# Fitting an antibody to a DUF2249 domain

The surface this antibody covers combines a stretch of helix, a strand and the loops beside them, with hydrophobic side chains lying close to acidic ones. It belongs to a DUF2249 domain-containing protein from Actinomycetes, and the binder is an Fv of 223 residues.

The target sequence: MKSQLPLNETPTQPHAGACGCHSQQAELPTLDARAIVPRLRHAAILGALESLTPGEAMGLIAPHNPVPLLQQIGDKYGDGVEVSYLSEDPWTLKFTRV

The starting design: VH: QVQLQESGPGLVKPSETLSLTCTVSGFTVSDDPWHWVRQAPGKGLEWLGVILSSGQTNYNTPFTSRLTISVDTSKNQFSLKLSSVTAADTAVYYCARQKGDSLDHWGQGTLVTVSS VL: EIVLTQSPDFQSVTPKEKVTITCRASQSIDWVLHWYQQKPDQSPKLLIKHAKTLESGIPSRFSGSGSGTDFTLTINSLEAEDAATYYCQQTYDIIHTFGQGTKLEIK

Predicted starting complex, target first:
């Protein structure tokens, strides 16, 4: 019987130094939009983005250059979210809450 | 403030490799995607390719077998190699920075002539 | 490959008039289209992102519109310094392409 997963733990990174800090050098948590049916993609992506606090980032893998989504993010967050392209085959973006 | 400068030989012989370097200052080369675009005399802009922050490269279809774009983080530079050149490769070569998905900073361009 | 076809190739224009340049994509690219200006002997300069968003520092006489396959760049009251070649570019696909250019000259 599986009970519960720990809250507030970063996964499995070896302890390299003194830390109660939020290390963002671990693997970027990434949502693969190609696995989400099209009608649910924007809501799922915006929901994931909303879960980030300032300084946190997430990745997104998309089937196309997701300019419509980027416009929605810009409309909602303005300069509060930075966007960068990590790769284009597949389209992979990084969103950082500022 | 304008921080991109192309450099390399202005004359290259047919069948040899064209090699150019873009020196970047004011930006960190590993933080952004970087492009090469060329323009033959009197002609339009032709996109050659990009190197993304991940190190992935995408090349325009006619150049996939001849083009290499690479980054040297220690010198804050990225470069272009185009092998087996012909006179059709004579052009002004521009390096450019991608912000978002558009090119917001361009080098001044360097003319490369392919001639015997 | 997504082909962008601009019209016209060349236009001789009178200052203070409205100028319209079109860009047609061979398939829908949503609004993932950018406009660049290249003055004689200069590097290209970004004017407009995503069909209609002006880049910082670009005069308000420039505007863009369109989506899908048909896009328009408009210069409302042309100035002499606007004599240049204008290029559309799409970044919808992993193979980016430019239109062939539209050259504007002052009469």
């Amino acid at each position: 019987m599986k009970s519960q997963l720990p809250l507030n733990e970063t996964p499995t990174q070896p302890h390299a130094g003194a830390c109660g800090c939020h290390s963002q050098q671990a693997e970027l948590p990434t949502l693969d939009a190609r696995a989400i049916v099209p009608r649910l993609r924007h809501a799922a992506i915006l929901g994931a983005l909303e879960s980030l606090t300032p300084g946190e980032a997430m990745g997104l893998i998309a089937p196309h250059n997701p300019v419509p989504l980027l416009q929605q993010i810009g409309d909602k967050y303005g300069d509060g979210v930075e966007v960068s392209y990590l790769s284009e085959d597949p389209w992979t973006l990084k969103f950082t809450r500022v | 403030q304008v921080q991109l400068q192309e450099s390399g030989p202005g004359l290259v012989k047919p069948s040899e490799t064209l090699s150019l370097t873009c020196t970047v200052s004011g930006f960190t080369v590993s933080d952004d995607p970087w492009h090469w675009v060329r323009q033959a005399p009197g002609k339009g802009l032709e996109w050659l390719g990009v190197i993304l922050s991940s190190g992935q490269t995408n090349y325009n279809t006619p150049f996939t077998s001849r083009l290499t774009i690479s980054v040297d983080t220690s010198k804050n530079q990225f470069s272009l190699k185009l092998s087996s050149v012909t006179a059709a490769d004579t052009a002004v070569y521009y390096c450019a920075r991608q912000k978002g998905d558009s090119l917001d900073h361009w080098g001044q361009g360097t003319l490369v002539t392919v001639s015997s | 490959e997504i082909v962008l076809t601009q019209s016209p190739d060349f236009q001789s224009v009178t200052p203070k008039e409205k100028v319209t340049i079109t860009c047609r994509a061979s398939q829908s690219i949503d609004w993932v289209l950018h406009w660049y200006q290249q003055k004689p002997d200069q590097s290209p300069k970004l004017l407009i992102k995503h069909a209609k968003t002006l880049e910082s520092g670009i005069p308000s006489r420039f505007s863009g519109s369109g989506s899908g396959t048909d896009f328009t760049l408009t210069i409302n009251s042309l100035e002499a310094e606007d004599a240049a070649t204008y290029y559309c570019q799409q970044t919808y696909d992993i193979i980016h392409t430019f239109g062939q250019g539209t050259k504007l000259e002052i009469k």

On the target, the helix contributes V67, P68, L70 and Q71, the strand V83, Y85, L86 and S87, and the loops N65, E88, D89 and W91. Target residues have no prefix, while binder residues carry H: or L: for the heavy or light chain and are numbered sequentially along each. Every structure and every effect on binding described here was computed, not measured.

## 1. H:N58K

Versus the starting design, the H:N58K candidate was probably the weaker binder. The substitution replaced a neutral amide in CDR-H2 with a longer, positively charged side chain. Neither version could be placed reliably on the target, so contacts could not explain the result. The starting design was kept.

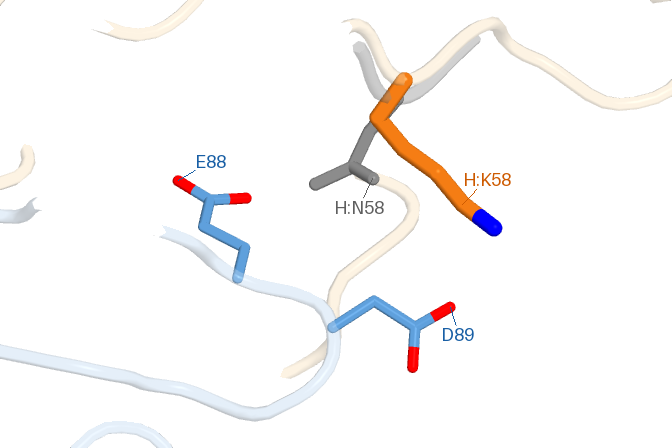
H:N58K is shown with the old side chain in gray, the new one in orange, and target residues E88 and D89 in blue. Dashes in these pictures mark polar contacts in a single prediction; a bond that most other predictions lack is treated as absent in the text.

## 2. L:Y92N

With L:Y92N, predicted affinity for the target decreased. CDR-L3 traded an aromatic ring for a small amide, which offers less surface to bury. The binding geometry was still uncertain, so the loss could not be traced to any contact, and the tyrosine stayed.

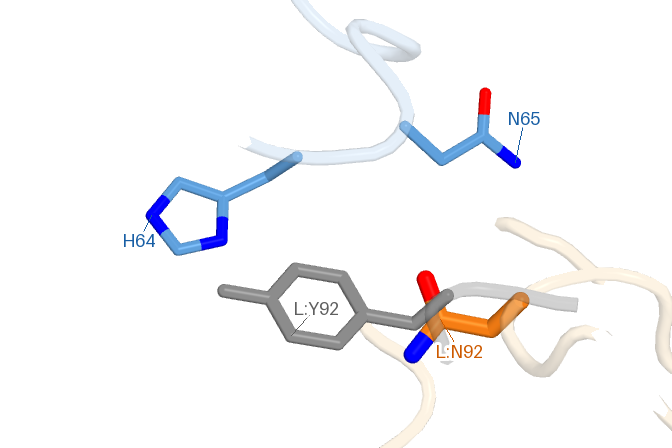
L:Y92N is shown with target residues H64 and N65.

## 3. H:D101W

H:D101W was expected to weaken the complex. It removed a negative charge from CDR-H3 and put the bulkiest aromatic side chain in its place. Once more there was no dependable arrangement to interpret, and the start remained the best design so far.

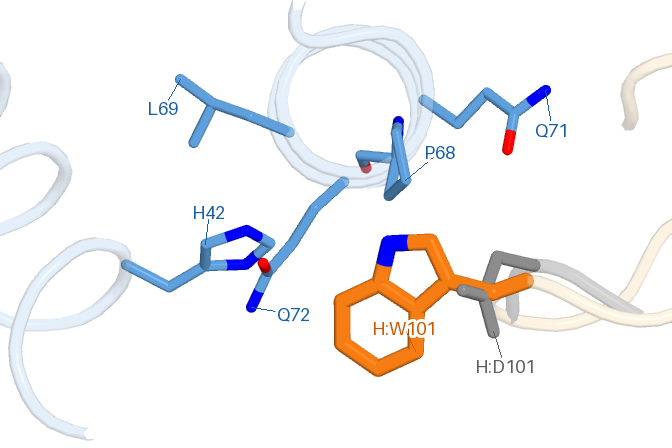
H:D101W is shown with target residues H42, P68, L69, Q71 and Q72, with the old binder laid onto the new pose.

## 4. H:S53P/H:D101L

The binder with H:S53P/H:D101L was predicted to bind far more avidly than the starting design. It also settled into a well-defined position. H:P53 in CDR-H2 rested against L86 on the target's strand, while H:L101 in CDR-H3 touched both L70 on the helix and Y85 on the strand.

Two polar side chains had become nonpolar ones facing hydrophobic partners, which plausibly made this patch easier to bury. Because the substitutions arrived together, neither could take the credit alone. Both were carried forward.

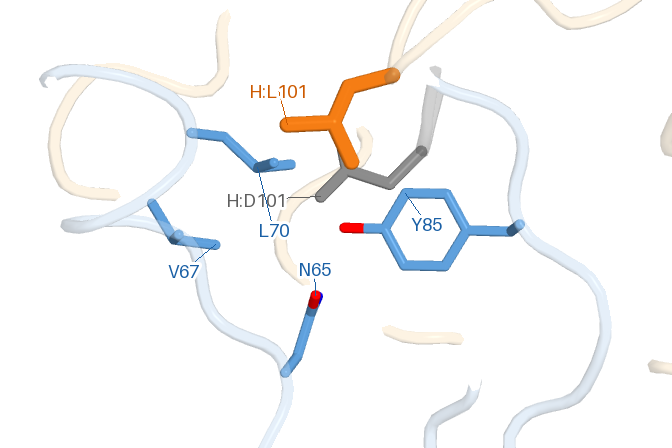
H:D101L is shown with target residues N65, V67, L70 and Y85.

## 5. H:K99Y

Against the best design so far, the H:K99Y candidate was probably a much weaker binder. The CDR-H3 lysine had formed a salt bridge with E82. Tyrosine still lay against that glutamate but had no charge to offer it.

Elsewhere, H:D31 and H:D32 lost their hydrogen bonds to S84, and H:L52 came away from L86. The ring may therefore have disturbed the heavy chain's fit well beyond the salt bridge. The lysine was retained.

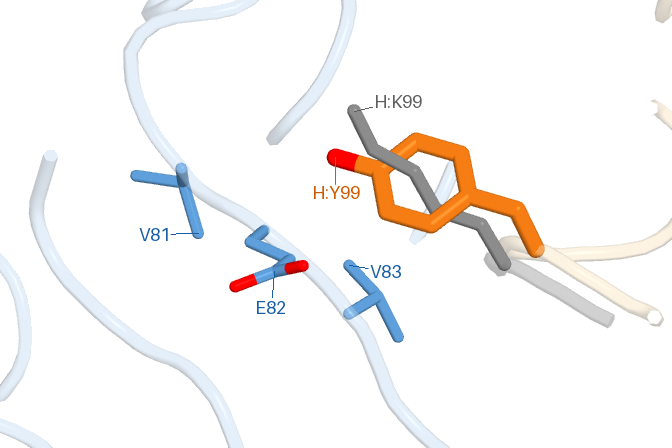
H:K99Y is shown with target residues V81, E82 and V83.

## 6. L:W31Y

Computed affinity was roughly maintained with L:W31Y. The CDR-L1 tryptophan had covered V67 and Q71 on the helix, whereas the smaller tyrosine reached only Q71. H:K99 also lost its contact with E82, salt bridge included, which suggested that this charge pair was dispensable. With no clear gain, the substitution was left behind.

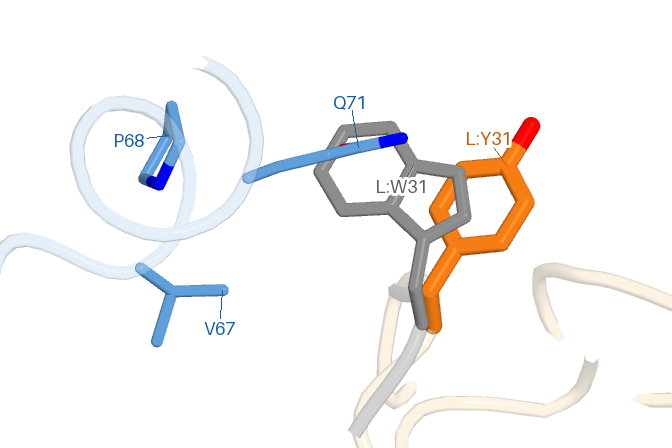
L:W31Y is shown with target residues V67, P68 and Q71.

## 7. H:S54G

H:S54G was expected to weaken the complex greatly. The CDR-H2 serine had touched S87 and hydrogen-bonded to the backbone of L86 through both its own backbone and its side chain. With glycine, the binder no longer had a reliable position on the target.

Glycine can make the same backbone bond in principle, but its flexibility may have left the loop less able to hold the required shape. The serine stayed.

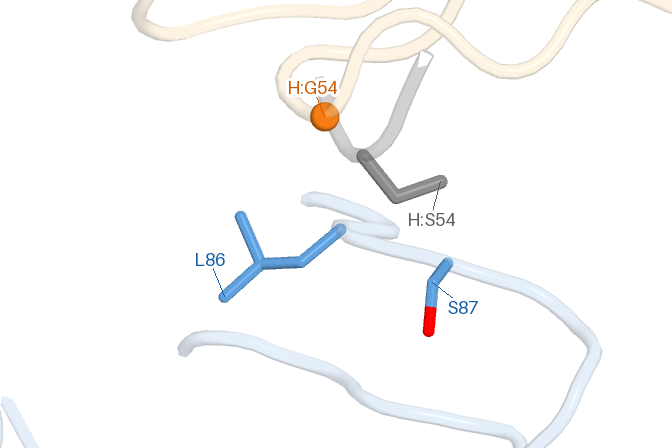
H:S54G is shown with target residues L86 and S87.

## 8. H:G100L

The binder with H:G100L was predicted to bind far less avidly than the best design so far. The CDR-H3 glycine had made a backbone-to-backbone hydrogen bond with V83. Leucine touched V83 without that bond, and the hydrogen bonds to S84 and the H:K99 contact with E82 also disappeared.

A likely reading is that the loop needed to approach the strand closely and a bulky side chain got in the way. Glycine was kept.

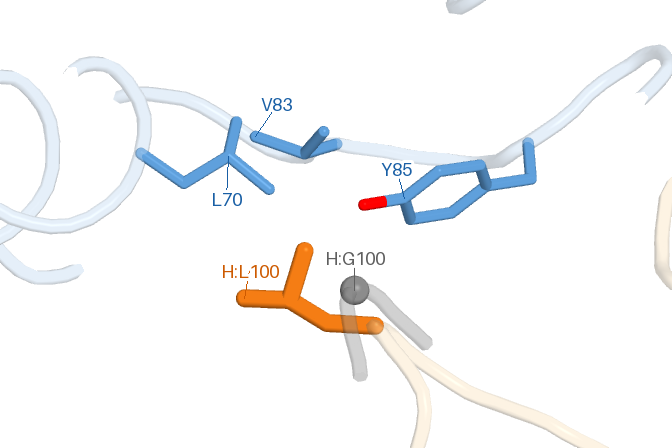
H:G100L is shown with target residues L70, V83 and Y85.

## 9. H:P53I

Compared with the best design so far, H:P53I probably made a much weaker binder. Isoleucine met L86 as proline had, but H:P33 parted from Y85, and H:D31 and H:D32 lost their bonds to S84.

Hydrophobic contact alone was apparently not enough here. Proline's compact ring restricts the backbone and may have helped seat the neighboring loops. It remained in the design.

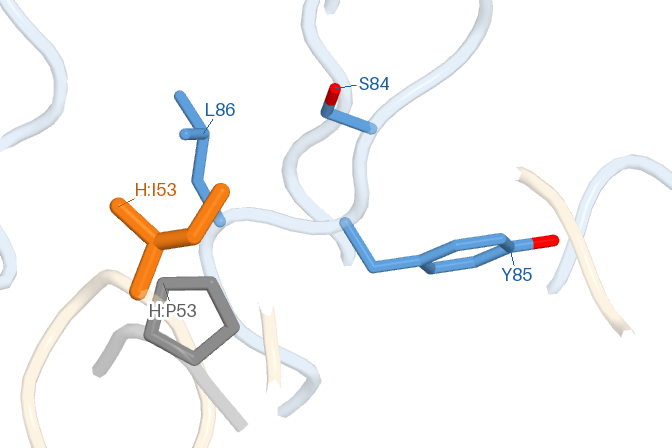
H:P53I is shown with target residues S84, Y85 and L86.

## 10. L:I94K

Predicted affinity increased with L:I94K. The CDR-L3 isoleucine had leaned on W91, whereas the lysine only grazed E88, and the salt bridge between H:K99 and E82 was lost.

These contacts did not readily explain the gain, although a positive charge near the acidic E88 and D89 may have helped. This candidate became the best design so far.

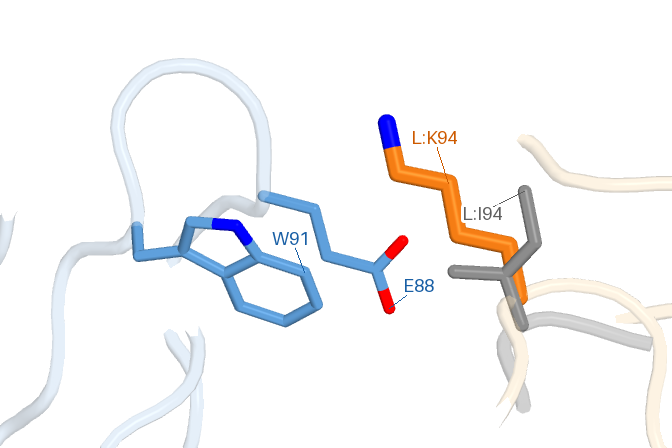
L:I94K is shown with target residues E88 and W91.

## 11. H:G100I

H:G100I was expected to loosen the complex. Like leucine, isoleucine touched V83 but gave up the backbone hydrogen bond. The bonds to S84 went too, as did the contact between H:L101 and L70.

New hydrogen bonds, from H:Q56 to the D89 backbone and from L:K94 to the E88 backbone, apparently could not compensate. A second bulky residue thus pointed to a shortage of room at this position, and glycine stayed.

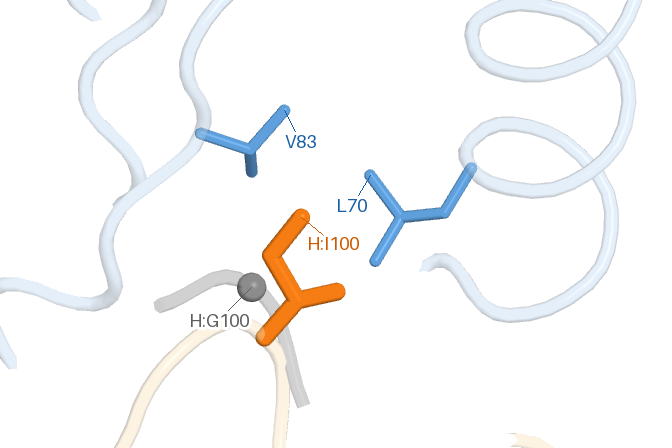
H:G100I is shown with target residues L70 and V83.

## 12. L:H96K

The binder with L:H96K was predicted to bind more avidly than the best design so far. The CDR-L3 histidine had made no consistent contact, but the longer, positively charged lysine formed a salt bridge with E88. H:L52 also gained contact with Y85, and H:Q56 formed hydrogen bonds to S87 and the D89 backbone.

H:S54 slipped off S87, and the bonds to S84 were lost, so their absence alone was unlikely to explain the earlier setbacks. A better grip on the acidic loop seemed to outweigh these losses, and L:H96K was carried forward.

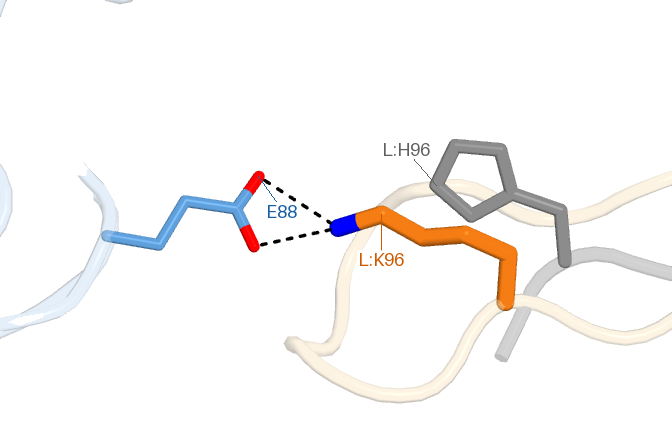
L:H96K is shown with target residue E88.

## 13. H:S54F/H:L101V

Versus the best design so far, H:S54F/H:L101V probably gave about as good a binder. H:F54 kept the backbone-to-backbone bond with L86 and traded serine's side-chain bond for packing against Q13, L86 and S87. H:V101 still touched Y85, while H:Q56 lost its bonds to S87 and D89.

Set beside the glycine result, this suggested that the hydroxyl of H:S54 mattered less than a steady backbone, though the two substitutions could have offset each other. Neither was adopted.

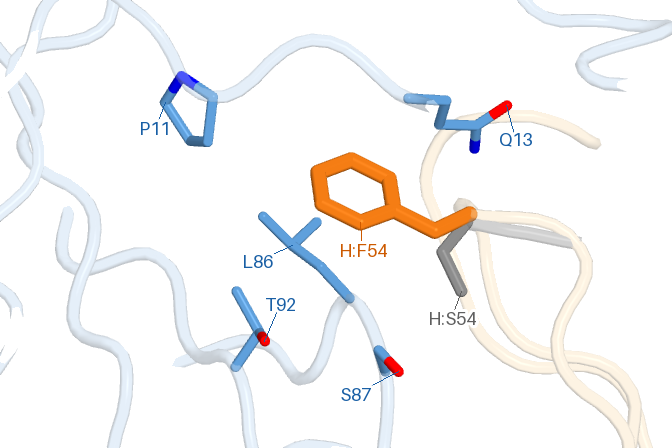
H:S54F is shown with target residues P11, Q13, L86, S87 and T92, with the old binder laid onto the new pose.

## 14. H:Q56K/L:K94L

Computed affinity fell sharply with H:Q56K/L:K94L. In CDR-H2, H:Q56 had lain against E88 and D89, hydrogen-bonding to both backbones and to S87. Lysine preserved only the D89 backbone bond. L:L94 still touched E88 and W91 but lacked the charge of L:K94 and its bond to the E88 backbone.

Net charge was unchanged, which hinted that the placement of polar groups around this loop mattered. The cost could not be assigned to either substitution, and both were dropped.

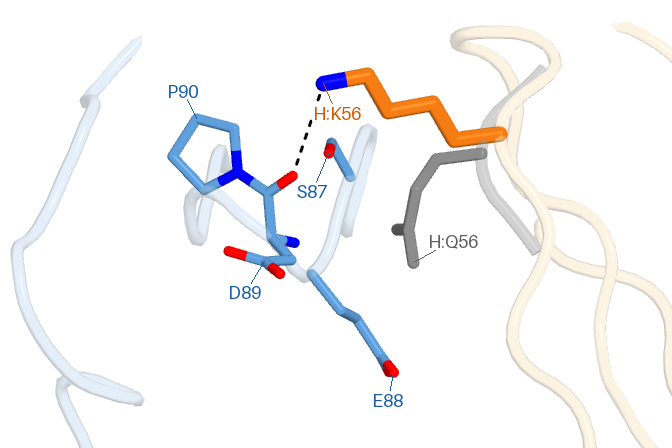
H:Q56K is shown with target residues S87, E88, D89 and P90.

## 15. H:Q98L

H:Q98L was expected to leave the strength of the complex about the same. The CDR-H3 glutamine had only brushed Y85, and leucine made no lasting contact with the target. This side chain seemed to contribute little directly, and the glutamine was kept.

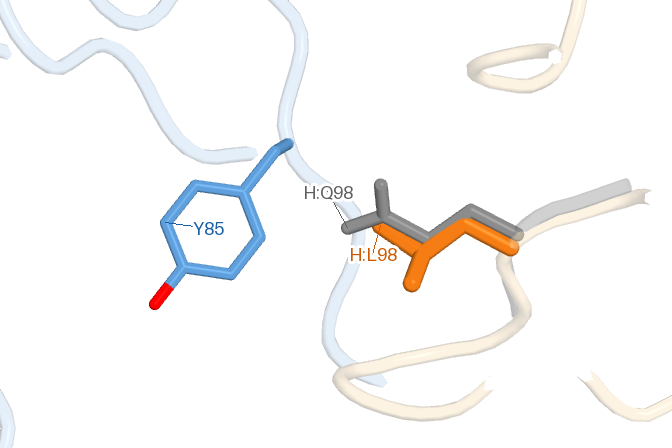
H:Q98L is shown with target residue Y85.

## 16. H:L52Y/L:K94R

The binder with H:L52Y/L:K94R was predicted to bind less avidly than the best design so far. In CDR-H2, H:Y52 retained leucine's contacts from Y85 through E88 and added a hydrogen bond to E88. L:R94 kept lysine's contacts and added a salt bridge with D89. Meanwhile, H:Q56 lost its bond to S87.

The contacts offered no clear explanation, though fitting larger side chains around the same loop may have carried a cost. Neither substitution was retained.

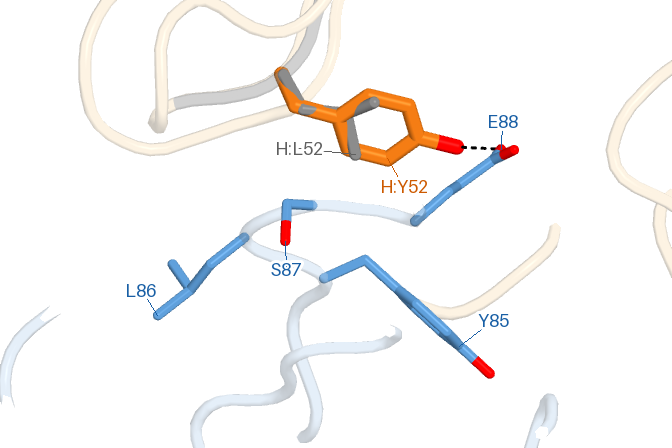
H:L52Y is shown with target residues Y85, L86, S87 and E88.

## The final design and what the target wants

The best design overall was candidate 12, carrying H:S53P/H:D101L/L:I94K/L:H96K. Its interface was modelled with confidence, and it was predicted to bind far better than the start.

The final sequence: VH: QVQLQESGPGLVKPSETLSLTCTVSGFTVSDDPWHWVRQAPGKGLEWLGVILPSGQTNYNTPFTSRLTISVDTSKNQFSLKLSSVTAADTAVYYCARQKGLSLDHWGQGTLVTVSS VL: EIVLTQSPDFQSVTPKEKVTITCRASQSIDWVLHWYQQKPDQSPKLLIKHAKTLESGIPSRFSGSGSGTDFTLTINSLEAEDAATYYCQQTYDKIKTFGQGTKLEIK

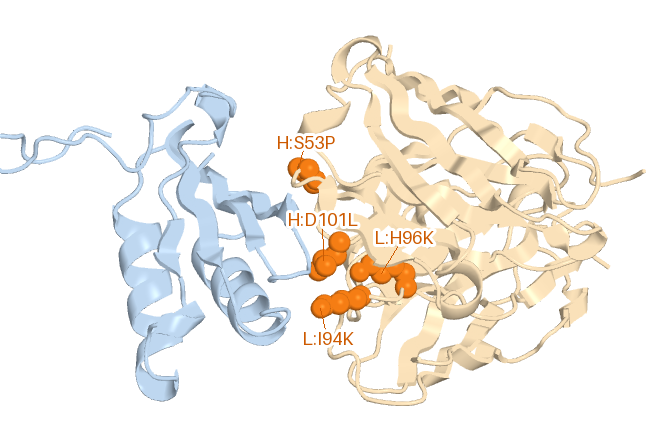
The whole final complex is shown with the target in pale blue, the binder in pale orange and the side chains that differ from the start as orange spheres.

Along the target's strand, the predictions favored nonpolar packing and a well-held backbone. H:P33, H:L52 and H:L101 gathered around Y85, while H:P53 rested on L86 and H:S54 paired with its backbone. Proline was preferred to isoleucine at H:53, and an aliphatic side chain appeared to suit H:101, although leucine and valine were each introduced alongside another change.

At the acidic loop, they favored well-placed positive charges and hydrogen bond donors. L:K96 formed a salt bridge with E88, L:K94 bonded to its backbone and touched W91, and the amides of H:Q56 and H:N58 completed the polar network. On the helix, L:D30, L:W31, L:V32 and L:Y92 surrounded V67, with either tryptophan or tyrosine tolerated at L:31.

The changes to avoid were bulk at H:100, glycine at H:54, tyrosine at H:99, and the pairs H:Q56K/L:K94L and H:L52Y/L:K94R. In the starting design, H:N58K, L:Y92N and H:D101W were also unfavorable. Overall, the predictions favored a binder that lay close along the strand, covered Y85 and L86 with modest nonpolar side chains, and met E88 with lysines from CDR-L3.